Swapping side chains on a minibinder for a nuclear transport factor 2 family protein

The target was a nuclear transport factor 2 family protein from Pseudomonadota.

Target sequence: MILEEERNLTVSRLYEELYNSDIERFVAECYTTGCVVNGGFIRGHEQFIQVERDVLAAAPKRKMRVDRRHVTGKVVVVEAVLLDPEQGDDWNLPFCAVLTCRDGKIAADWTYADFSKWPGLTGL

Starting binder sequence: SPSKTALIFLILIYFNDKDMFDFVAAKYGEDKMPEKLFKLVDELDAEGLKAILEEYKKEYEEYKKENN

Predicted starting complex, target first:
Amino acid sequence: MILEEERNLTVSRLYEELYNSDIERFVAECYTTGCVVNGGFIRGHEQFIQVERDVLAAAPKRKMRVDRRHVTGKVVVVEAVLLDPEQGDDWNLPFCAVLTCRDGKIAADWTYADFSKWPGLTGL
Amino acid sequence: SPSKTALIFLILIYFNDKDMFDFVAAKYGEDKMPEKLFKLVDELDAEGLKAILEEYKKEYEEYKKENN
Repeated sequence: MILEEERNLTVSRLYEELYNSDIERFVAECYTTGCVVNGGFIRGHEQFIQVERDVLAAAPKRKMRVDRRHVTGKVVVVEAVLLDPEQGDDWNLPFCAVLTCRDGKIAADWTYADFSKWPGLTGL
Repeated sequence: SPSKTALIFLILIYFNDKDMFDFVAAKYGEDKMPEKLFKLVDELDAEGLKAILEEYKKEYEEYKKENN
């Protein structure tokens, strides 16, 4: 494993840890300032933090559990589950995120999930 | 009424198909297309947003049909 891949795995572990403990630090420490999510429909730290605050408000106990990590060069693919201990296993929302890293941070994040079930999709 | 976050998720629902995203972005511009959608999100215009996303989906479906 090359040093770049070790650095990218490190941020992918921080990604899980900080998502579960501090969403402001999750974005600020794991993502580049010009980060883009899903083609740029979430762009930069301010918007990303606000989206995650809204998700957290809708599901205050949600946690991410990363089950597998696959690293190749600047890309880390995580296979994960968004879970909520208050809702039980039937709520579990699997997702796959393709994280493209630069200088030990995530520059691009393409997450594949059933967004129609995602917390924060209220009012539609 | 939906929040801005909910409208962003509506966009993500439609563009969960990356091939659709690539087609629409190539047709309307990689910067210009998201900018147009964000204006509708900022205005909380759910009906306008749904209408343009459905139009994009229709165009993509027709493109796939012609190139398949």

Every structure and every effect on binding described here was a computer prediction, not a measurement.

The first candidate carried the binder swaps S1→K/P2→V/M33→I/P34→L, which likely disfavored complex formation. At the binder's tip, K1 only grazed the target, and V2 lay against target G123 and L124 as the proline had. In the third helix, L34 still met target F41, but I33 lost the contact that methionine had made with that ring. Perhaps the shorter, branched side chain could not reach. The starting design remained the incumbent, the best so far.

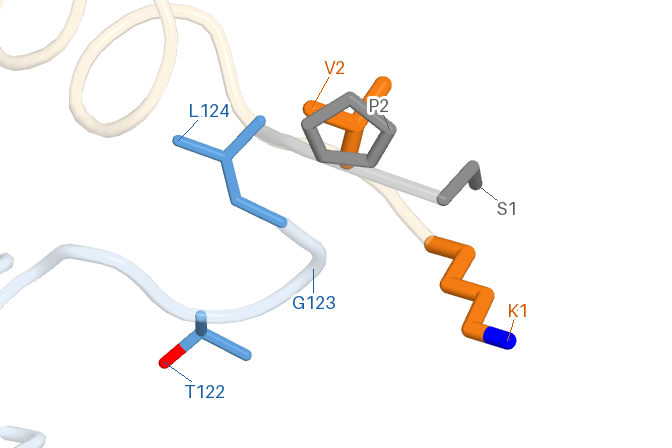
Binder swaps S1→K/P2→V beside target T122, G123 and L124, with old side chains gray, new ones orange and target residues blue. The close-ups each come from a single predicted structure, whose polar contacts are dashed; some don't hold up in repeat predictions, and the text doesn't count them.

Next came A6→V/K18→W, and scoring suggested much poorer binding. In the incumbent, A6 on the first helix rested against target L121 and L124, while K18 on the second lay against target W110. Both swaps added bulk, which may have crowded those sites. The candidate could not be placed reliably on the target, however, so there were no new contacts to test that idea.

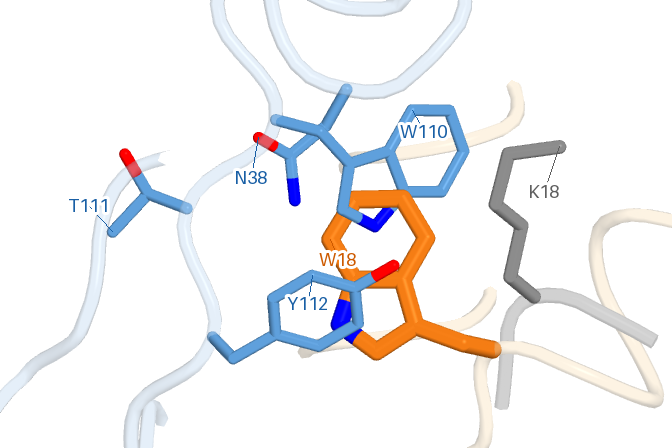
K18→W, laid onto the incumbent's pose, near target N38, W110, T111 and Y112.

For I8→L/L12→Y/K18→R/L37→V, predicted affinity was far lower than the incumbent's. Binder I8 had touched target I42, binder K18 target W110, and binder L37 target F41. The binder's L12 had sat among target N38, F41 and F115, where a rigid tyrosine ring might have been hard to fit. With four swaps and no trustworthy structure, that stayed a guess.

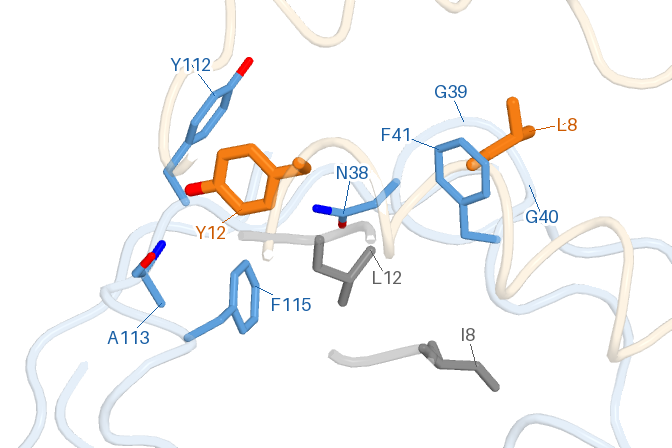
I8→L/L12→Y, overlaid on the incumbent's pose, with target residues including N38, F41 and F115.

The combination A6→I/K18→Q/M33→I/P34→L likely disfavored complex formation strongly. Binder Q18 gained hydrogen bonds to target W110 and Y112, and binder L34 stayed on target F41. But the binder's I6 lost target L121, its I33 lost target F41, and its unchanged F21 slipped off target G39. The new hydrogen bonds apparently could not make up for packing lost in three places.

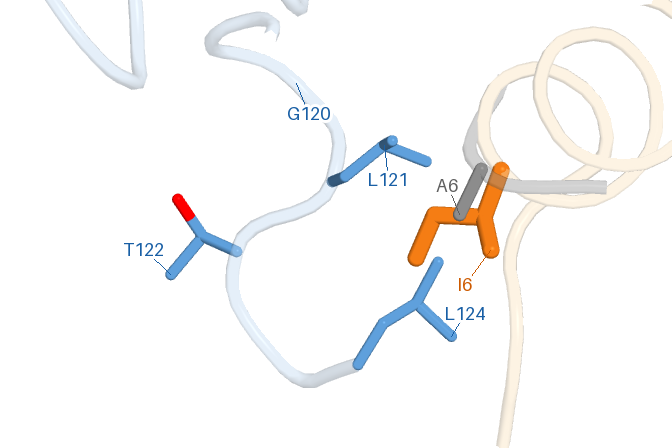
A6→I beside target G120, L121, T122 and L124.

Scoring P2→T/A6→F suggested essentially unchanged binding. Binder T2 kept target L124 and let go of G123, while binder F6 touched both target leucines, L121 and L124, just as alanine had. So position 6 could hold a large ring, at least alongside T2, and bulk alone looked a poor explanation for trouble there. Neither swap was kept.

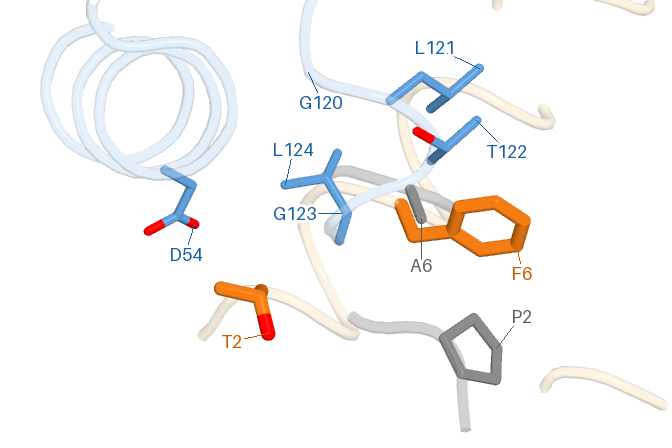
P2→T/A6→F with target D54 and the stretch from G120 to L124.

With S1→R/L12→I/F15→Y/K18→E, predicted affinity fell far below the incumbent's, and no dependable complex emerged. Binder S1 had hardly touched the target, but binder L12 and F15 had both pressed on target F41, and binder K18 on target W110. Altered shapes around the first ring or a reversed charge beside the second could have been responsible.

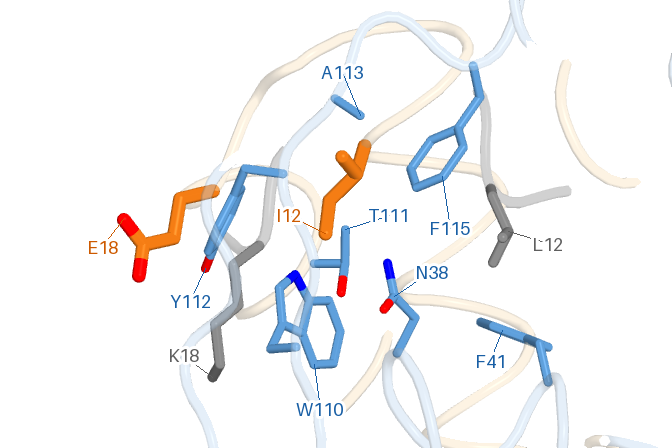
L12→I/K18→E, set on the incumbent's pose, near target N38, F41, W110 and F115.

The pair K18→R/F21→Y, both in the second helix, likely favored complex formation. Binder R18 lay against target W110 as lysine had, and arginine's flat, charged end is generally well suited to an aromatic face. Binder Y21 kept the contacts with target G39, F41 and W110 and added a hydrogen bond to the G39 backbone. Either swap may have helped, and both went forward in the new incumbent.

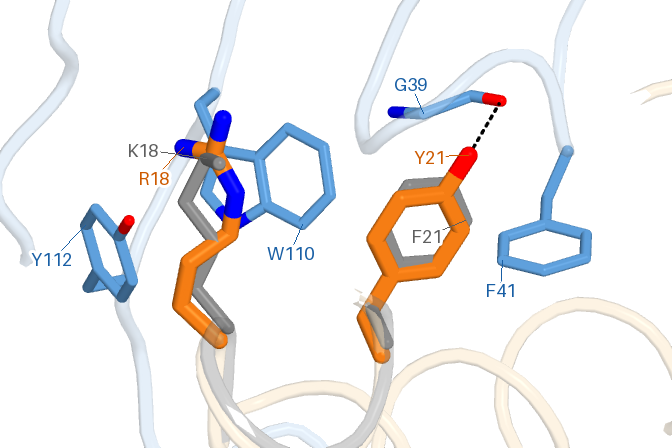
K18→R/F21→Y with target G39, F41, W110 and Y112.

On that background, scoring F15→Y/N16→L/R18→Y/D31→P suggested much poorer binding. The candidate had no reliable placement, leaving only the old contacts as clues. Binder N16 had formed a hydrogen bond to the backbone of target A113, which a leucine side chain cannot do. Binder F15 and R18 had covered target F41 and W110, respectively. Binder D31 had only brushed target R43, but proline might have disturbed the third helix.

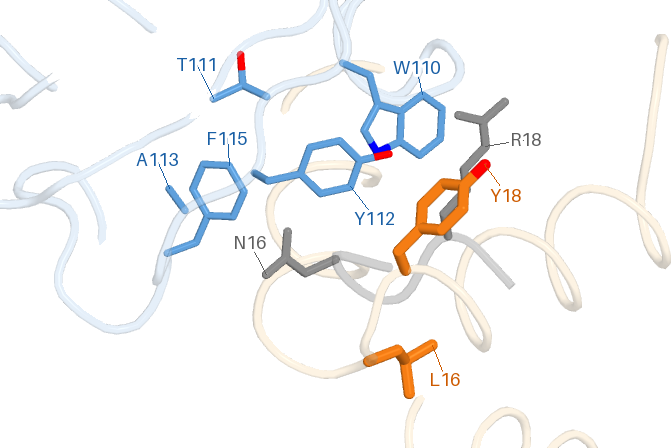
N16→L/R18→Y, laid onto the incumbent's pose, beside target W110, Y112, A113 and F115.

The candidate with L7→V/Y21→W had far lower predicted affinity than the incumbent. Binder V7 gave up a marginal touch on target L124. Binder W21 still met target G39, F41 and W110, but without the backbone hydrogen bond. Elsewhere, binder P34 lost target F41 and binder F9 gained target V51. Since phenylalanine had also lacked that bond, the larger ring may have done additional harm by shifting the fit.

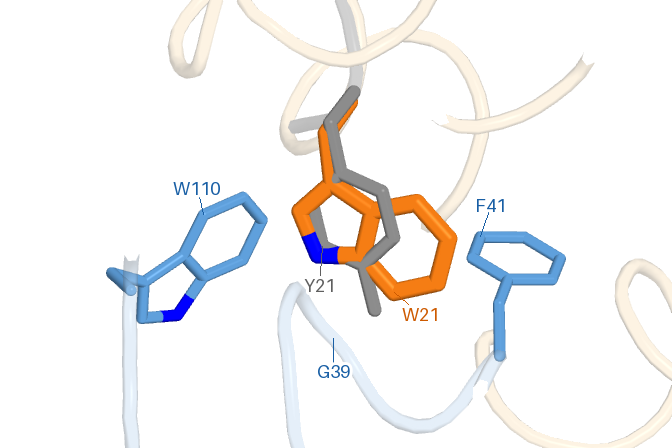
Y21→W among target G39, F41 and W110.

Then came F9→Y/I11→D/F15→L/F38→I, which likely worked heavily against complex formation. Binder F9 had nestled among target V55, F115, W118, G120 and L121, and binder I11, F15 and F38 had all touched target F41. No credible bound structure was obtained. Burying a hydroxyl and a charge in such oily surroundings, while trimming two rings, would plausibly have been costly.

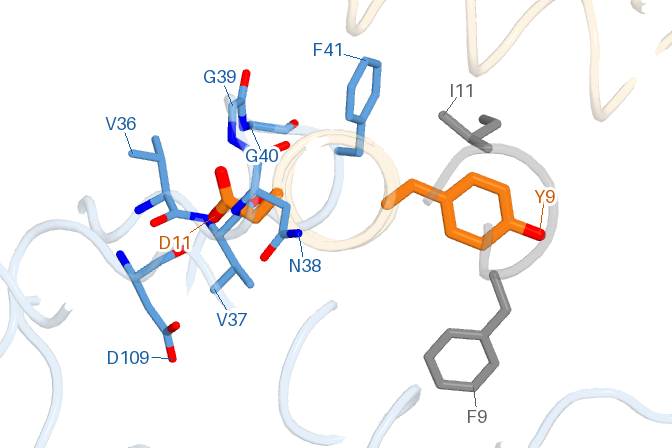
F9→Y/I11→D, overlaid on the incumbent's pose, with target V36 through F41 and D109.

Scoring I11→Y/F15→Y also suggested much poorer binding, again without a dependable structure. Both of these first-helix positions had contacted target F41, and both became larger and more polar. The binder's pocket for that ring may have had little room for either change, although the pair could not be separated.

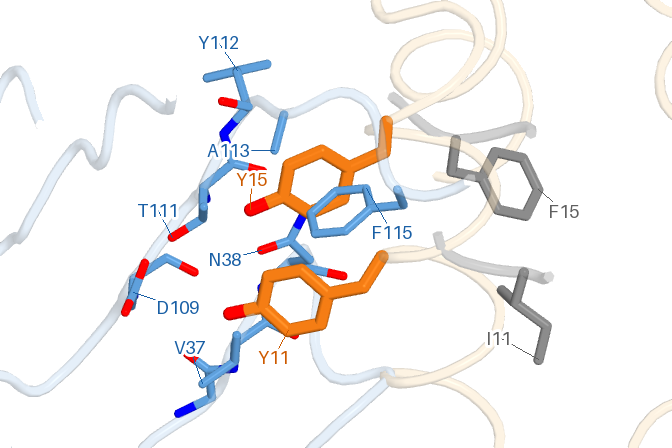
I11→Y/F15→Y, set on the incumbent's pose, with target residues including N38, Y112 and F115.

For Y21→F/E30→Q/P34→E/D45→N, predicted affinity was higher than the incumbent's. Restoring binder F21 removed the hydrogen bond to the backbone of target G39, but binder Q30 now supplied one, where glutamate had merely skimmed target R43. Binder E34 traded proline's contact with target F41 for a salt bridge to target R43. Binder position 45, in a loop, made no lasting contact before or after.

The new polar contacts from the third helix were a plausible source of the gain, and tyrosine at binder position 21 was evidently dispensable in their company. This candidate became the incumbent, with R18 still in place.

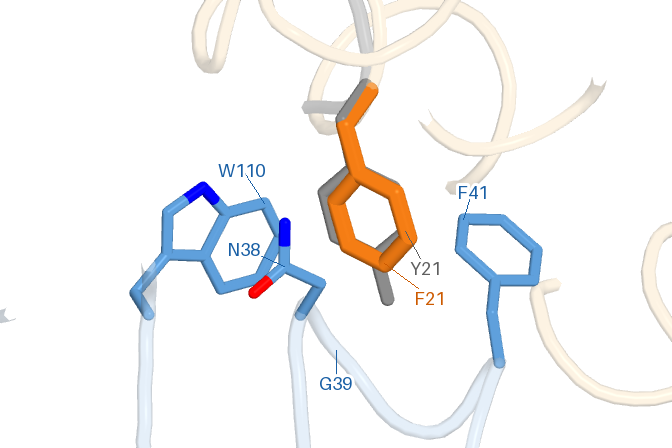
Y21→F beside target N38, G39, F41 and W110.

The swaps L12→M/F38→L likely favored complex formation. Binder M12 kept target N38 and F115 but left F41, while the smaller binder L38 still touched that ring. Other contacts shifted too. Binder R18 reached target Y112, and binder E34 settled against target G40 with a hydrogen bond to its backbone, while binder F21 and Q30 lost their contacts with target G39. A flexible methionine and a smaller leucine may together have let the helices seat differently. Both joined the incumbent.

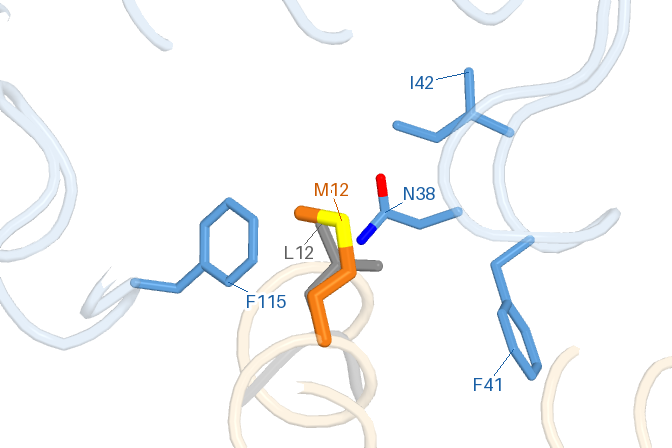
L12→M with target N38, F41, I42 and F115.

Scoring I11→W/M33→T suggested much poorer binding than that new incumbent's. Both original residues had lain against target F41, one from the first helix and one from the third. Tryptophan may have crowded the ring while the short, polar threonine failed to reach it, but the modelled complex was too uncertain to tell.

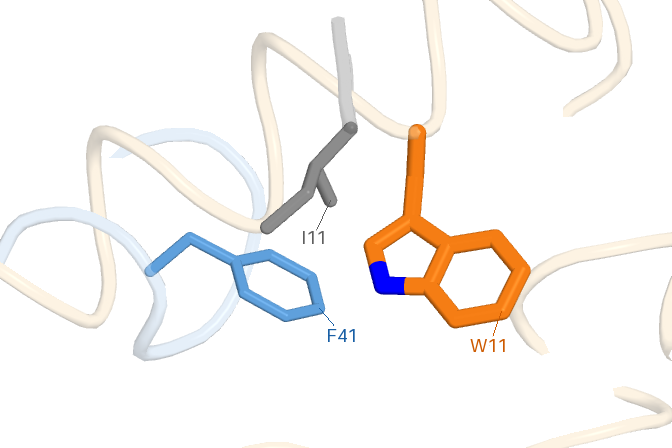
I11→W, laid onto the incumbent's pose, next to target F41.

With A6→I/N16→V, predicted affinity was far below the incumbent's, and no reliable arrangement was found. Valine's side chain could not replace the hydrogen bond from binder N16 to the backbone of target A113. Both new residues also branch close to the backbone, a shape that helices tend to dislike, and that may have fitted poorly where binder A6 had met target L121 and L124.

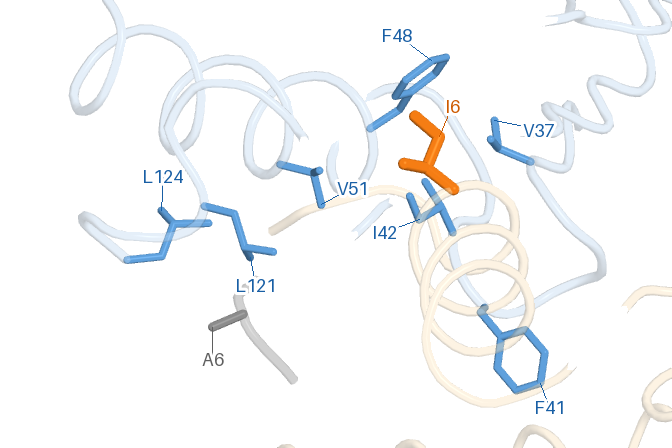
A6→I, overlaid on the incumbent's pose, with target residues including F41, V51, L121 and L124.

The pair I8→V/I13→H likely left complex formation about as favorable as before. Binder V8 kept target I42 and added F41. Binder H13 kept target F115 and S116, added D114 and formed a hydrogen bond to the F115 backbone, and binder N16 also gained a contact with target F115. The extra contacts did not explain the flat result, and the incumbent stayed.

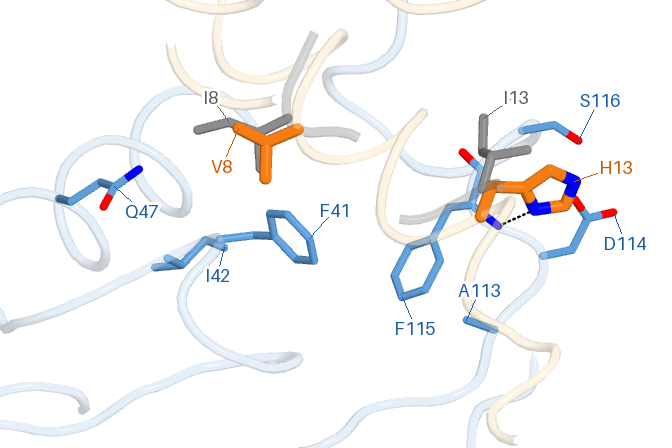
I8→V/I13→H with target F41, I42, D114, F115 and S116.

The best design overall was therefore the one that emerged from L12→M/F38→L. It differed from the start by L12→M/K18→R/E30→Q/P34→E/F38→L/D45→N, and it was predicted to bind far better, with a confidently modelled interface.

Final binder sequence: SPSKTALIFLIMIYFNDRDMFDFVAAKYGQDKMEEKLLKLVDELNAEGLKAILEEYKKEYEEYKKENN

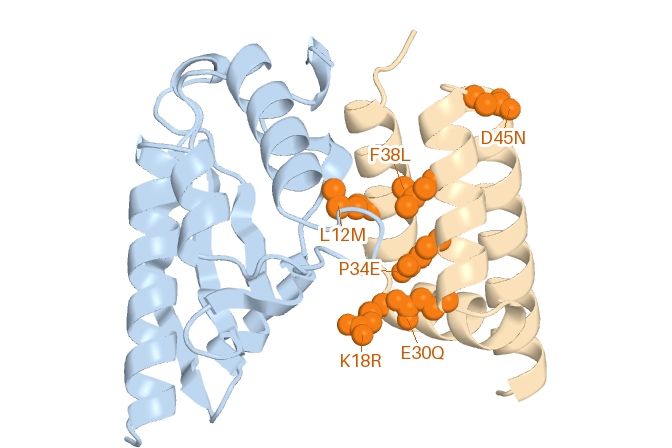
The whole final complex, with the target pale blue, the binder pale orange and side chains that differ from the start as orange spheres.

So what did this target want from a binder? Above all, the predictions favored a nonpolar pocket around target F41, built from binder I11, F15, F21, M33, L37 and L38. Along the binder's first helix, they favored keeping the aromatic F9 against target V51, V55, F115, W118 and L121, with a flexible M12 against target N38 and F115. Binder A6, I8 and I13 extended that surface, though phenylalanine, valine and histidine, respectively, were tolerated there.

Around this core, the favored design placed polar groups next to specific partners. Binder T5 hydrogen-bonded to target D54, and binder N16 to the backbone of target A113. Binder R18 lay against target W110 and Y112, and the acidic binder E34 engaged both target R43 and the G40 backbone.

The predictions went against candidates with a charge or a large ring at binder position 11, tyrosine or isoleucine at 12, tryptophan at 21, valine or isoleucine at 6, or any of the replacements tried for F15, N16 and M33. Every swap came with others, so these were warnings about combinations and did not convict any single residue. On the whole, the predictions favored keeping target F41 snugly enclosed and adding matched polar contacts at the rim.